# Designing a nanobody against an autotransporter domain protein

The target is a bacterial autotransporter domain-containing protein. Its binding site spans a short helical stretch, neighbouring strands and several loops.

Target sequence: MAKSGQNANSFVGRWSYRSFLNNADLKAEPNDLLFGSGTIHLKEEAQDRMGGTIGGPGWSLDLHGSLAYGSPMEARFQGQGIVSGAEWIYAYVGWLVPVWPNSTNALQTAAMVGSVTRVIAHPSGNGGASPAGVVASFYAVRQS

Starting nanobody: EVQLVESGGGLVQAGGSLRLSCVASGIKSISVLMAWYRQPPGNERDWVATIFHDFLTYADSVKGRFTVSRDNAKNTLYLQMNSLEPEDTATYYCWDDFRDIWGQGTLVTVSS

Here is the predicted structure of the unmutated complex.
Amino acid sequence: MAKSGQNANSFVGRWSYRSFLNNADLKAEPNDLLFGSGTIHLKEEAQDRMGGTIGGPGWSLDLHGSLAYGSPMEARFQGQGIVSGAEWIYAYVGWLVPVWPNSTNALQTAAMVGSVTRVIAHPSGNGGASPAGVVASFYAVRQS
Amino acid sequence: EVQLVESGGGLVQAGGSLRLSCVASGIKSISVLMAWYRQPPGNERDWVATIFHDFLTYADSVKGRFTVSRDNAKNTLYLQMNSLEPEDTATYYCWDDFRDIWGQGTLVTVSS
Repeated sequence: MAKSGQNANSFVGRWSYRSFLNNADLKAEPNDLLFGSGTIHLKEEAQDRMGGTIGGPGWSLDLHGSLAYGSPMEARFQGQGIVSGAEWIYAYVGWLVPVWPNSTNALQTAAMVGSVTRVIAHPSGNGGASPAGVVASFYAVRQS
Repeated sequence: EVQLVESGGGLVQAGGSLRLSCVASGIKSISVLMAWYRQPPGNERDWVATIFHDFLTYADSVKGRFTVSRDNAKNTLYLQMNSLEPEDTATYYCWDDFRDIWGQGTLVTVSS
């Protein structure tokens, strides 16, 4: 089939990425809630299959996943890699932030929001462990 | 407003050590994600080390010789540089990820 899915192409590209712990206390400083920061690069590997990377200086995870049709359309992907000698596995589920079709505001930048989950435990930097099952919220903005 | 000021650079013989400091002002606390970069003369700025909460990562060229650390009470990021080589000659910059701000840099010259 010809390339015709506007939503599929809307996930392809480079995205700034930040995730934050889900903490309801408004006194918590946003800086203290930072769970992850980096760049997502998504590419189409096959029809409805996505690949790419998420990472930053000193770390990188290989992304593999897919698009799920629906309203809204959903991207699901898993990142896997070796960071500081240990395996990291994280799962991501995301949706495009709607652009308001009749808005007069031309500054609507493409963004993606969703969840990130630490799939397996891995060492922390202080001799302990970062436990599996922690879920954070992410916000990603298309770079251009 | 918010400023990062690096210090501690200078001239040092190969094999020597220096400790760089990056002091932040105008904020309650430095970012949980901070990094050091360096720009060798006539070259692009290169990543050196990152501290993110309690995770430390290093460029391969400095691993085992450089140590990044911080003192949150002093709003200060540190880079301990040991076993310096002439190839480490550069202007060193600290970077605050959350605020996307850079310091002005401190020059390190390593002589043979």

Numbering is sequential along each chain, with no antibody scheme. All structures and binding outcomes are computed from models rather than measured. Each round makes replacements in the incumbent, the best nanobody so far, and is judged against it.

## CDR2, CDR3 and the target's strands

Is Ser31Gly/Phe52Trp/Asp54Trp likely to gain or lose affinity?

Prediction: likely to lose a great deal. In the starting binder, Ser31 and Asp54 hydrogen-bond to target Asn31 and Asn126 respectively, while Phe52 rests against target Leu34, Phe35 and Gly36. The variant finds no reliable binding position. Two tryptophans may overcrowd CDR2, though no replacement is tested alone here.

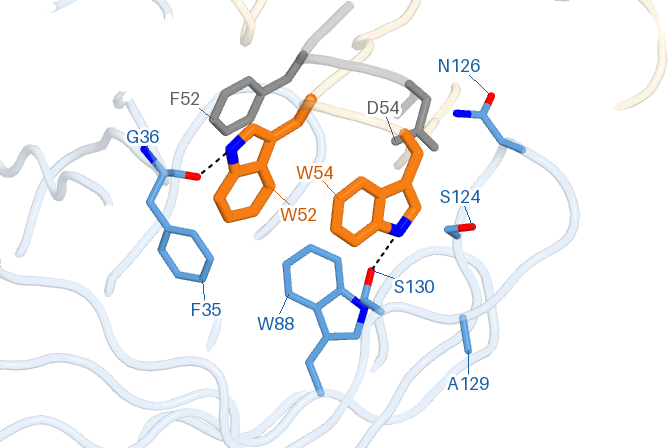
Phe52Trp/Asp54Trp near target Phe35, Trp88 and Asn126, with old side chains gray, new ones orange and target residues blue. Dashes in these pictures mark polar contacts in a single prediction; the text follows the consensus of the predictions, so the two can differ.

After Asp97Phe, does the nanobody bind more or less avidly?

Prediction: far less avidly, it seems. Asp97, in CDR3, forms a salt bridge and a backbone hydrogen bond with target Arg18, and hydrogen-bonds to target Ser37. With phenylalanine the model cannot place the binder convincingly, suggesting that a large nonpolar ring suits this polar spot poorly.

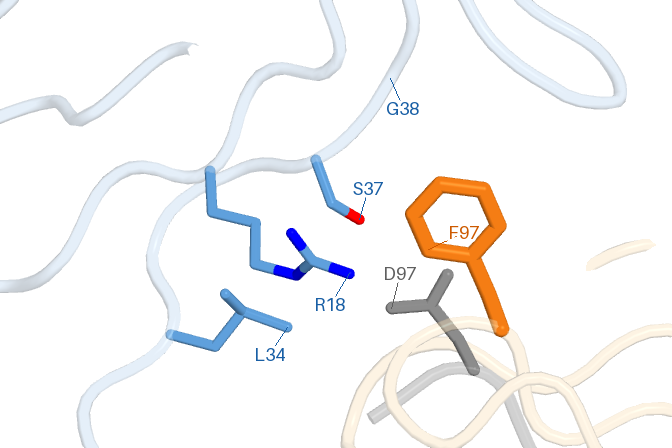
Asp97Phe with target Arg18 and Ser37.

Does His53Arg/Thr57Asn weaken the interaction?

Prediction: no, it tightens. His53 hydrogen-bonds to the backbone of target Leu34, and the longer arginine reaches that of target Asp32 too. Asn57 bonds to the backbone of target Gly58, which threonine only grazed. Together these CDR2 bonds apparently outweigh the loss of Asp97's salt bridge, and the variant becomes the incumbent.

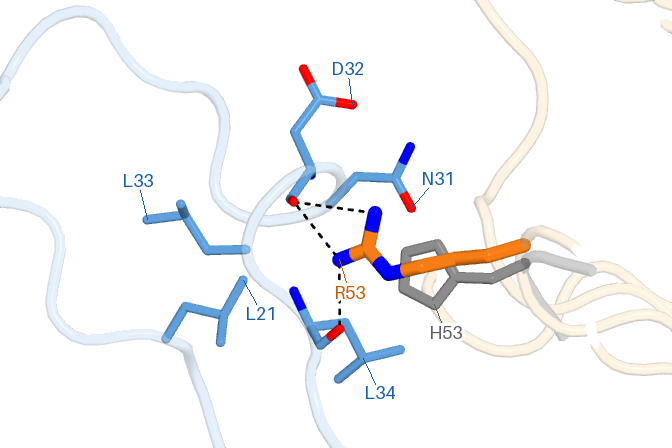
His53Arg with target Asp32 and Leu34.

## CDR1 and the helical stretch

Would binding be better or worse after Ser29His/Ser31Asn?

Prediction: much worse. In the incumbent, both serines merely brush target Asn31. His29 now skims target Asp32, and binder Asn31 has no lasting partner. Binder Ile30 and Val32 lose their backbone hydrogen bonds to target Asn31, so CDR1 may have slipped, despite new contacts at target Pro57.

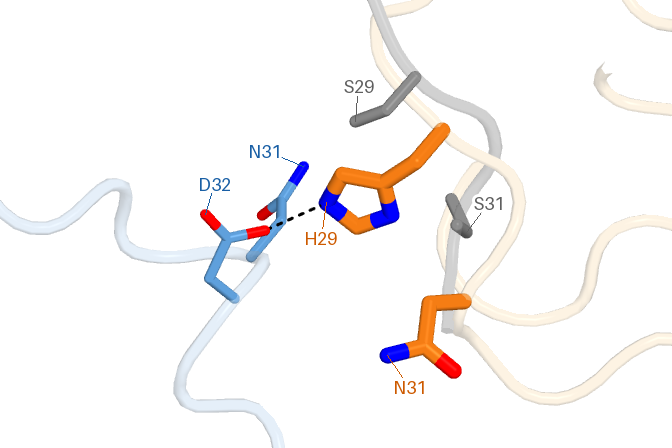
Ser29His/Ser31Asn with target Asn31 and Asp32.

Does Ser29Lys/Asn57Thr/Asp97Val make a better or a worse binder?

Prediction: a worse one. Lys29 gains a salt bridge with target Asp32, but Thr57 gives up the bond to target Gly58, and valine's nonpolar side chain cannot hydrogen-bond to target Ser37. The new charge pair seems insufficient compensation.

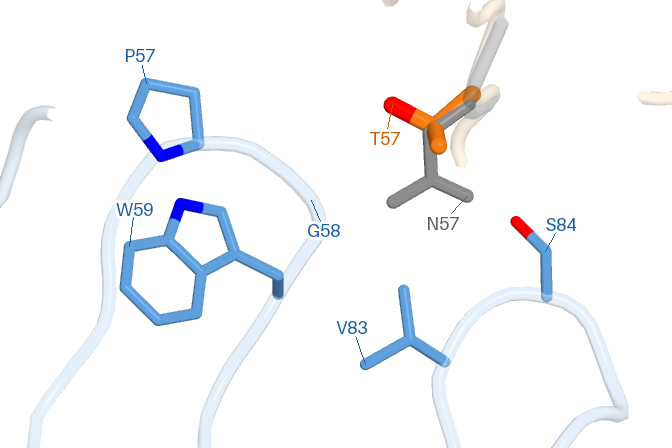
Asn57Thr with target Pro57, Gly58 and Ser84.

Should we expect Ser31Gly to gain or lose affinity?

Prediction: likely to gain. Glycine, like serine, hardly meets target Asn31, but binder Phe98 now also packs against target Leu34. Glycine's small size and backbone freedom may let the loops settle, although the local contacts do not explain the gain. This becomes the incumbent.

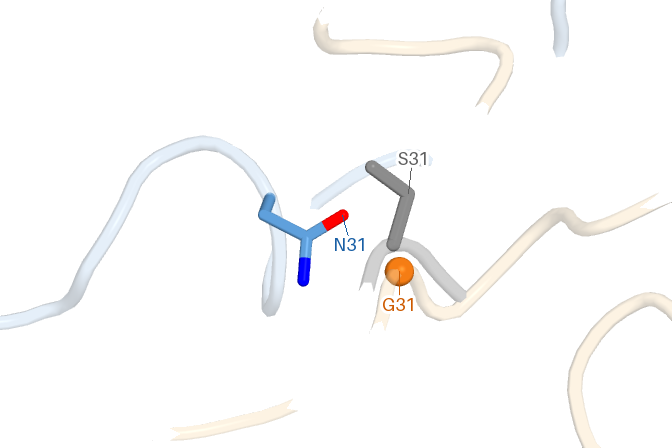
Ser31Gly with target Asn31.

With Ile30Met/Gly31Gln/Arg99Tyr, is binding more or less avid?

Prediction: much less avid. Met30 stays as peripheral as isoleucine, while Gln31 gains a hydrogen bond to target Asn31 and Asp97 recovers its salt bridge. However, Tyr99 loses arginine's packing against target Asn31, and Phe98 leaves target Phe20 and Leu34. That hydrophobic contact may matter more than the polar gains.

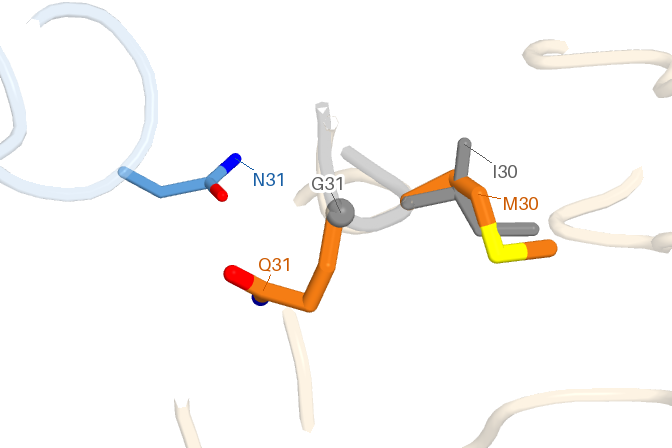
Ile30Met/Gly31Gln with target Asn31.

## Contacts across the binding loops

Does Asp97Asn weaken the interaction?

Prediction: no, it is essentially unaffected. Asparagine keeps the hydrogen bond to target Ser37. The backbone bond to target Arg18 disappears, while binder Leu56 gains one to target Ser124. The charge therefore looks dispensable in this design, but the incumbent keeps Asp97.

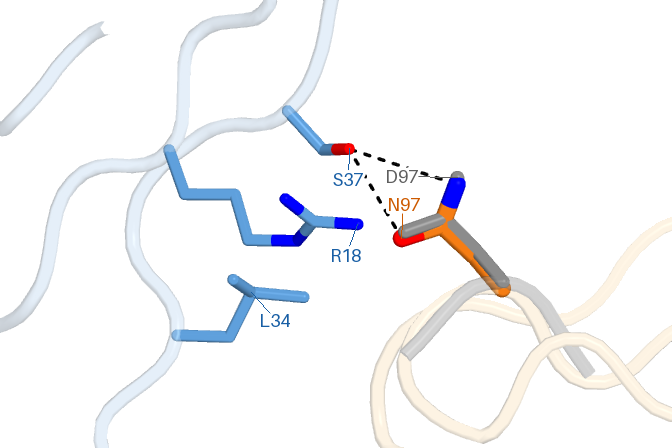
Asp97Asn with target Arg18 and Ser37.

Would the nanobody bind better or worse after Gly31Arg/Arg53Leu/Asn57Tyr?

Prediction: far worse, apparently. No dependable complex emerges. Leucine cannot reproduce Arg53's bonds to the backbone of target Asp32 and Leu34, tyrosine replaces the amide bonded to target Gly58, and arginine adds bulk beside target Asn31. Any of these could contribute.

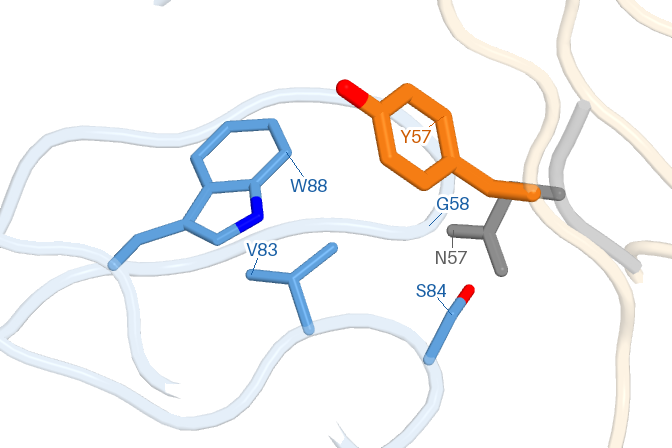
Asn57Tyr with target Gly58, Val83 and Ser84.

Does Ser29His/Leu33Ser/Phe52Thr yield a better or a worse binder?

Prediction: a better one. His29 packs against and hydrogen-bonds to target Asp32, which serine scarcely reached. Ser33 and Thr52 give up their predecessors' packing against target Leu34, while binder Thr50 bonds to the backbone of target Pro57 and Asp54 settles against target Arg118.

Smaller side chains may permit a different fit, but the credit cannot be divided. His29 fared poorly alongside Ser31Asn, so context probably matters. All three replacements enter the incumbent.

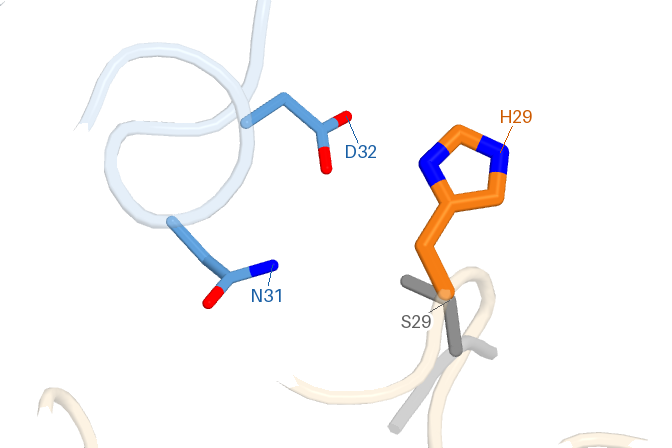
Ser29His with target Asn31 and Asp32.

Is Gly31Arg/Arg53His/Asp97Glu likely to gain or lose affinity?

Prediction: likely to lose heavily. Arg31 reaches target Asp32, and Glu97 retains the bond to target Ser37. His53 keeps the bond to target Leu34 and meets Phe35, but loses target Asp32. Binder Val32 also loses its backbone bond to target Asn31, suggesting a looser hold on the helical stretch.

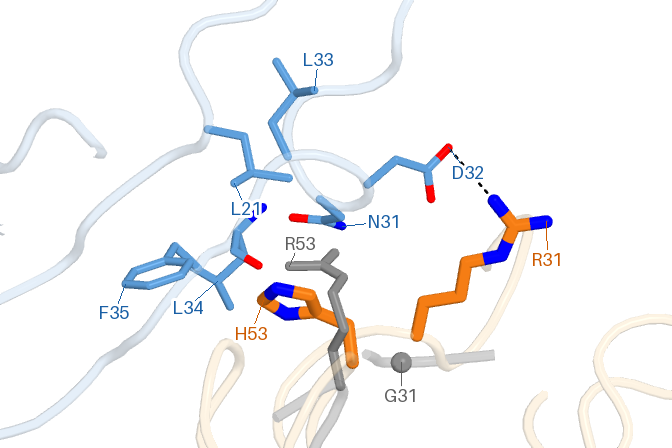
Gly31Arg/Arg53His with target Asn31, Asp32, Leu34 and Phe35.

## CDR2, CDR3 and the aromatic patches

After Thr50Arg, does the nanobody bind more or less avidly?

Prediction: less avidly, it seems. Arginine preserves threonine's bond to the backbone of target Pro57, packs against that residue and adds a bond to target Ser37. Yet binder Phe55 and Asn57 lose packing against target Gly58 and Ser84 respectively. The long side chain may displace its CDR2 neighbours.

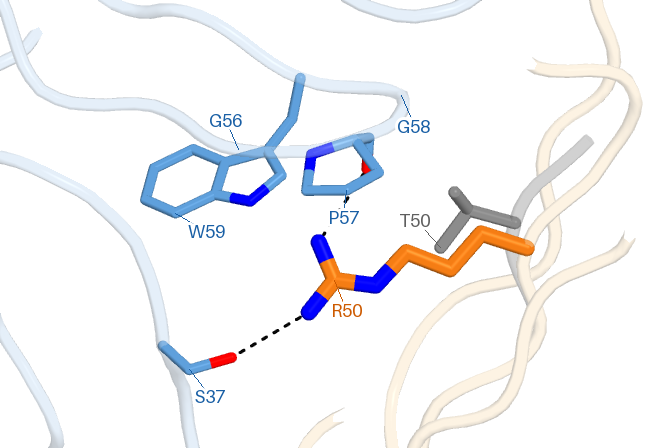
Thr50Arg with target Ser37, Pro57 and Gly58.

Does Asp54Ile/Phe98Tyr/Arg99Thr weaken the interaction?

Prediction: yes, it does. Ile54 trades a salt bridge with target Arg118 for packing against target Phe35 and Trp88. Tyr98 preserves phenylalanine's contacts, but Thr99 and binder Val32 lose hold of target Asn31. The lost contacts make likelier explanations than the tyrosine does.

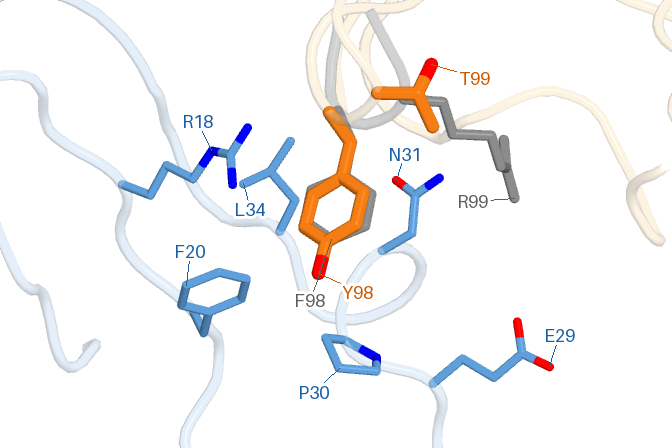
Phe98Tyr/Arg99Thr with target Arg18, Phe20, Asn31 and Leu34.

Would binding be better or worse after Phe98His?

Prediction: far worse. Phe98 nestles among target Phe20, Pro30, Asn31 and Leu34. Histidine gains a hydrogen bond to target Asn31 but loses target Phe20, Pro30 and the backbone bond to Arg18. This lone replacement suggests that the patch needs a larger, more hydrophobic ring.

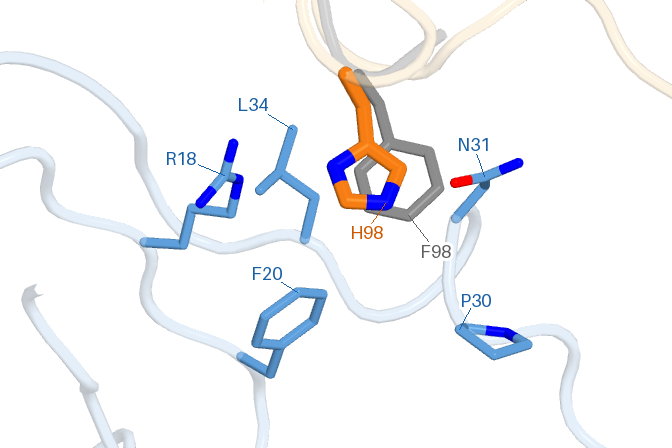
Phe98His with target Phe20, Pro30, Asn31 and Leu34.

Does Lys28Leu/Asp54Leu/Arg99Lys give a better or a worse binder?

Prediction: a worse one. Leu28 and Leu54 forfeit salt bridges with target Glu29 and Arg118 respectively, and Lys99 only skirts target Asn31, where arginine packed. Leu54 does meet target Phe35 and Trp88, but that seems too little to offset the losses.

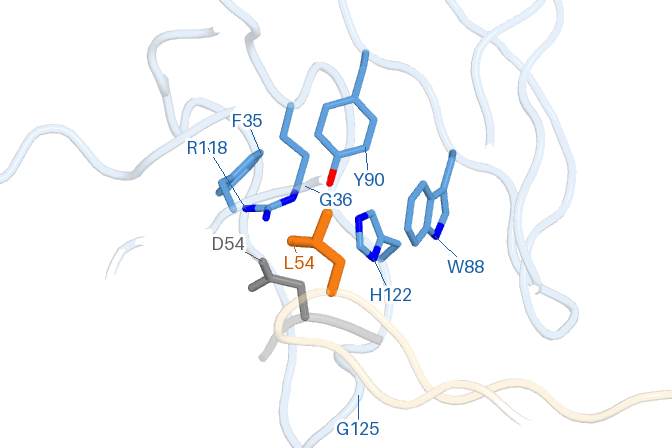
Asp54Leu with target Phe35, Trp88 and Arg118.

Should Ile30Leu/Arg53Ile/Phe98Leu gain or lose affinity?

Prediction: likely to lose substantially. Position 30 loses its backbone bond to target Asn31, and Ile53 exchanges arginine's hydrogen bonds for packing against target Phe35. Leu98 still touches target Leu34 but misses Phe20 and Pro30. Several anchors appear to loosen together.

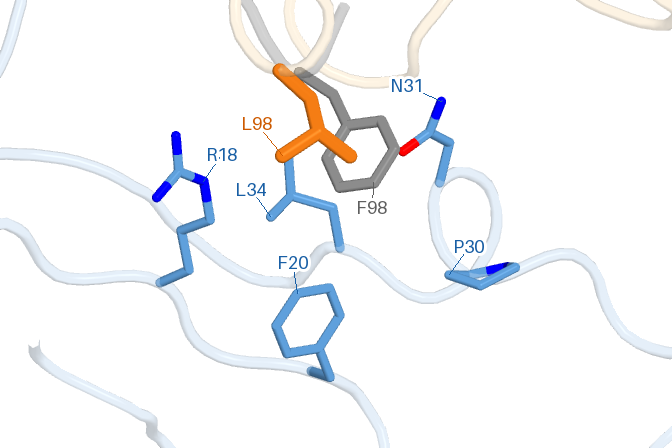
Phe98Leu with target Phe20, Pro30 and Leu34.

## The whole interface

The best design carries Ser29His/Ser31Gly/Leu33Ser/Phe52Thr/His53Arg/Thr57Asn. It is predicted to bind far better than the starting nanobody, with a confidently modelled interface.

Final nanobody: EVQLVESGGGLVQAGGSLRLSCVASGIKHIGVSMAWYRQPPGNERDWVATITRDFLNYADSVKGRFTVSRDNAKNTLYLQMNSLEPEDTATYYCWDDFRDIWGQGTLVTVSS

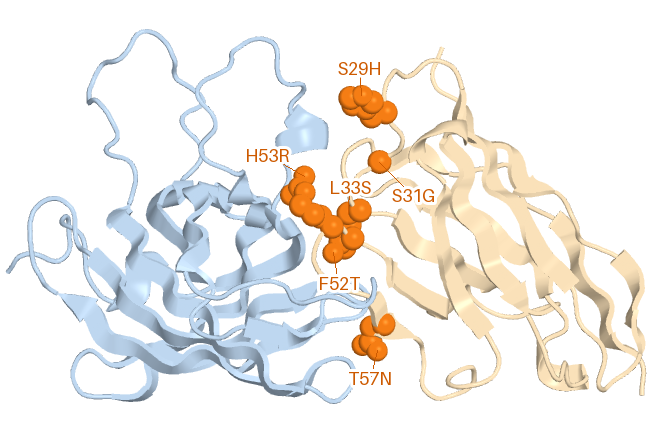
The final complex, with the target pale blue, the binder pale orange and side chains that differ from the start as orange spheres.

What does this target want from a binder? The predictions favor a hydrophobic aromatic ring at binder position 98, against target Phe20, Pro30 and Leu34, and a compact polar side chain at 97 for target Ser37. In CDR1, they favor glycine at 31, with the backbone on either side bonded to target Asn31. In CDR2, they favor threonine at 50 over arginine, with Phe55 lying against target Trp59 and Trp88.

Other preferences rest on combined replacements and are less certain. These include binder Arg53 and Asn57 for hydrogen bonds to the target's backbone, His29 for target Asp32 alongside small residues at 33 and 52, and Arg99 for target Asn31. Binder Lys28 and Asp54 complement the charges of target Glu29 and Arg118.

The predictions argue against bulk at binder positions 31 and 50, nonpolar side chains at 53, 54 and 97, and any new contact that pulls Phe98 away from target Phe20.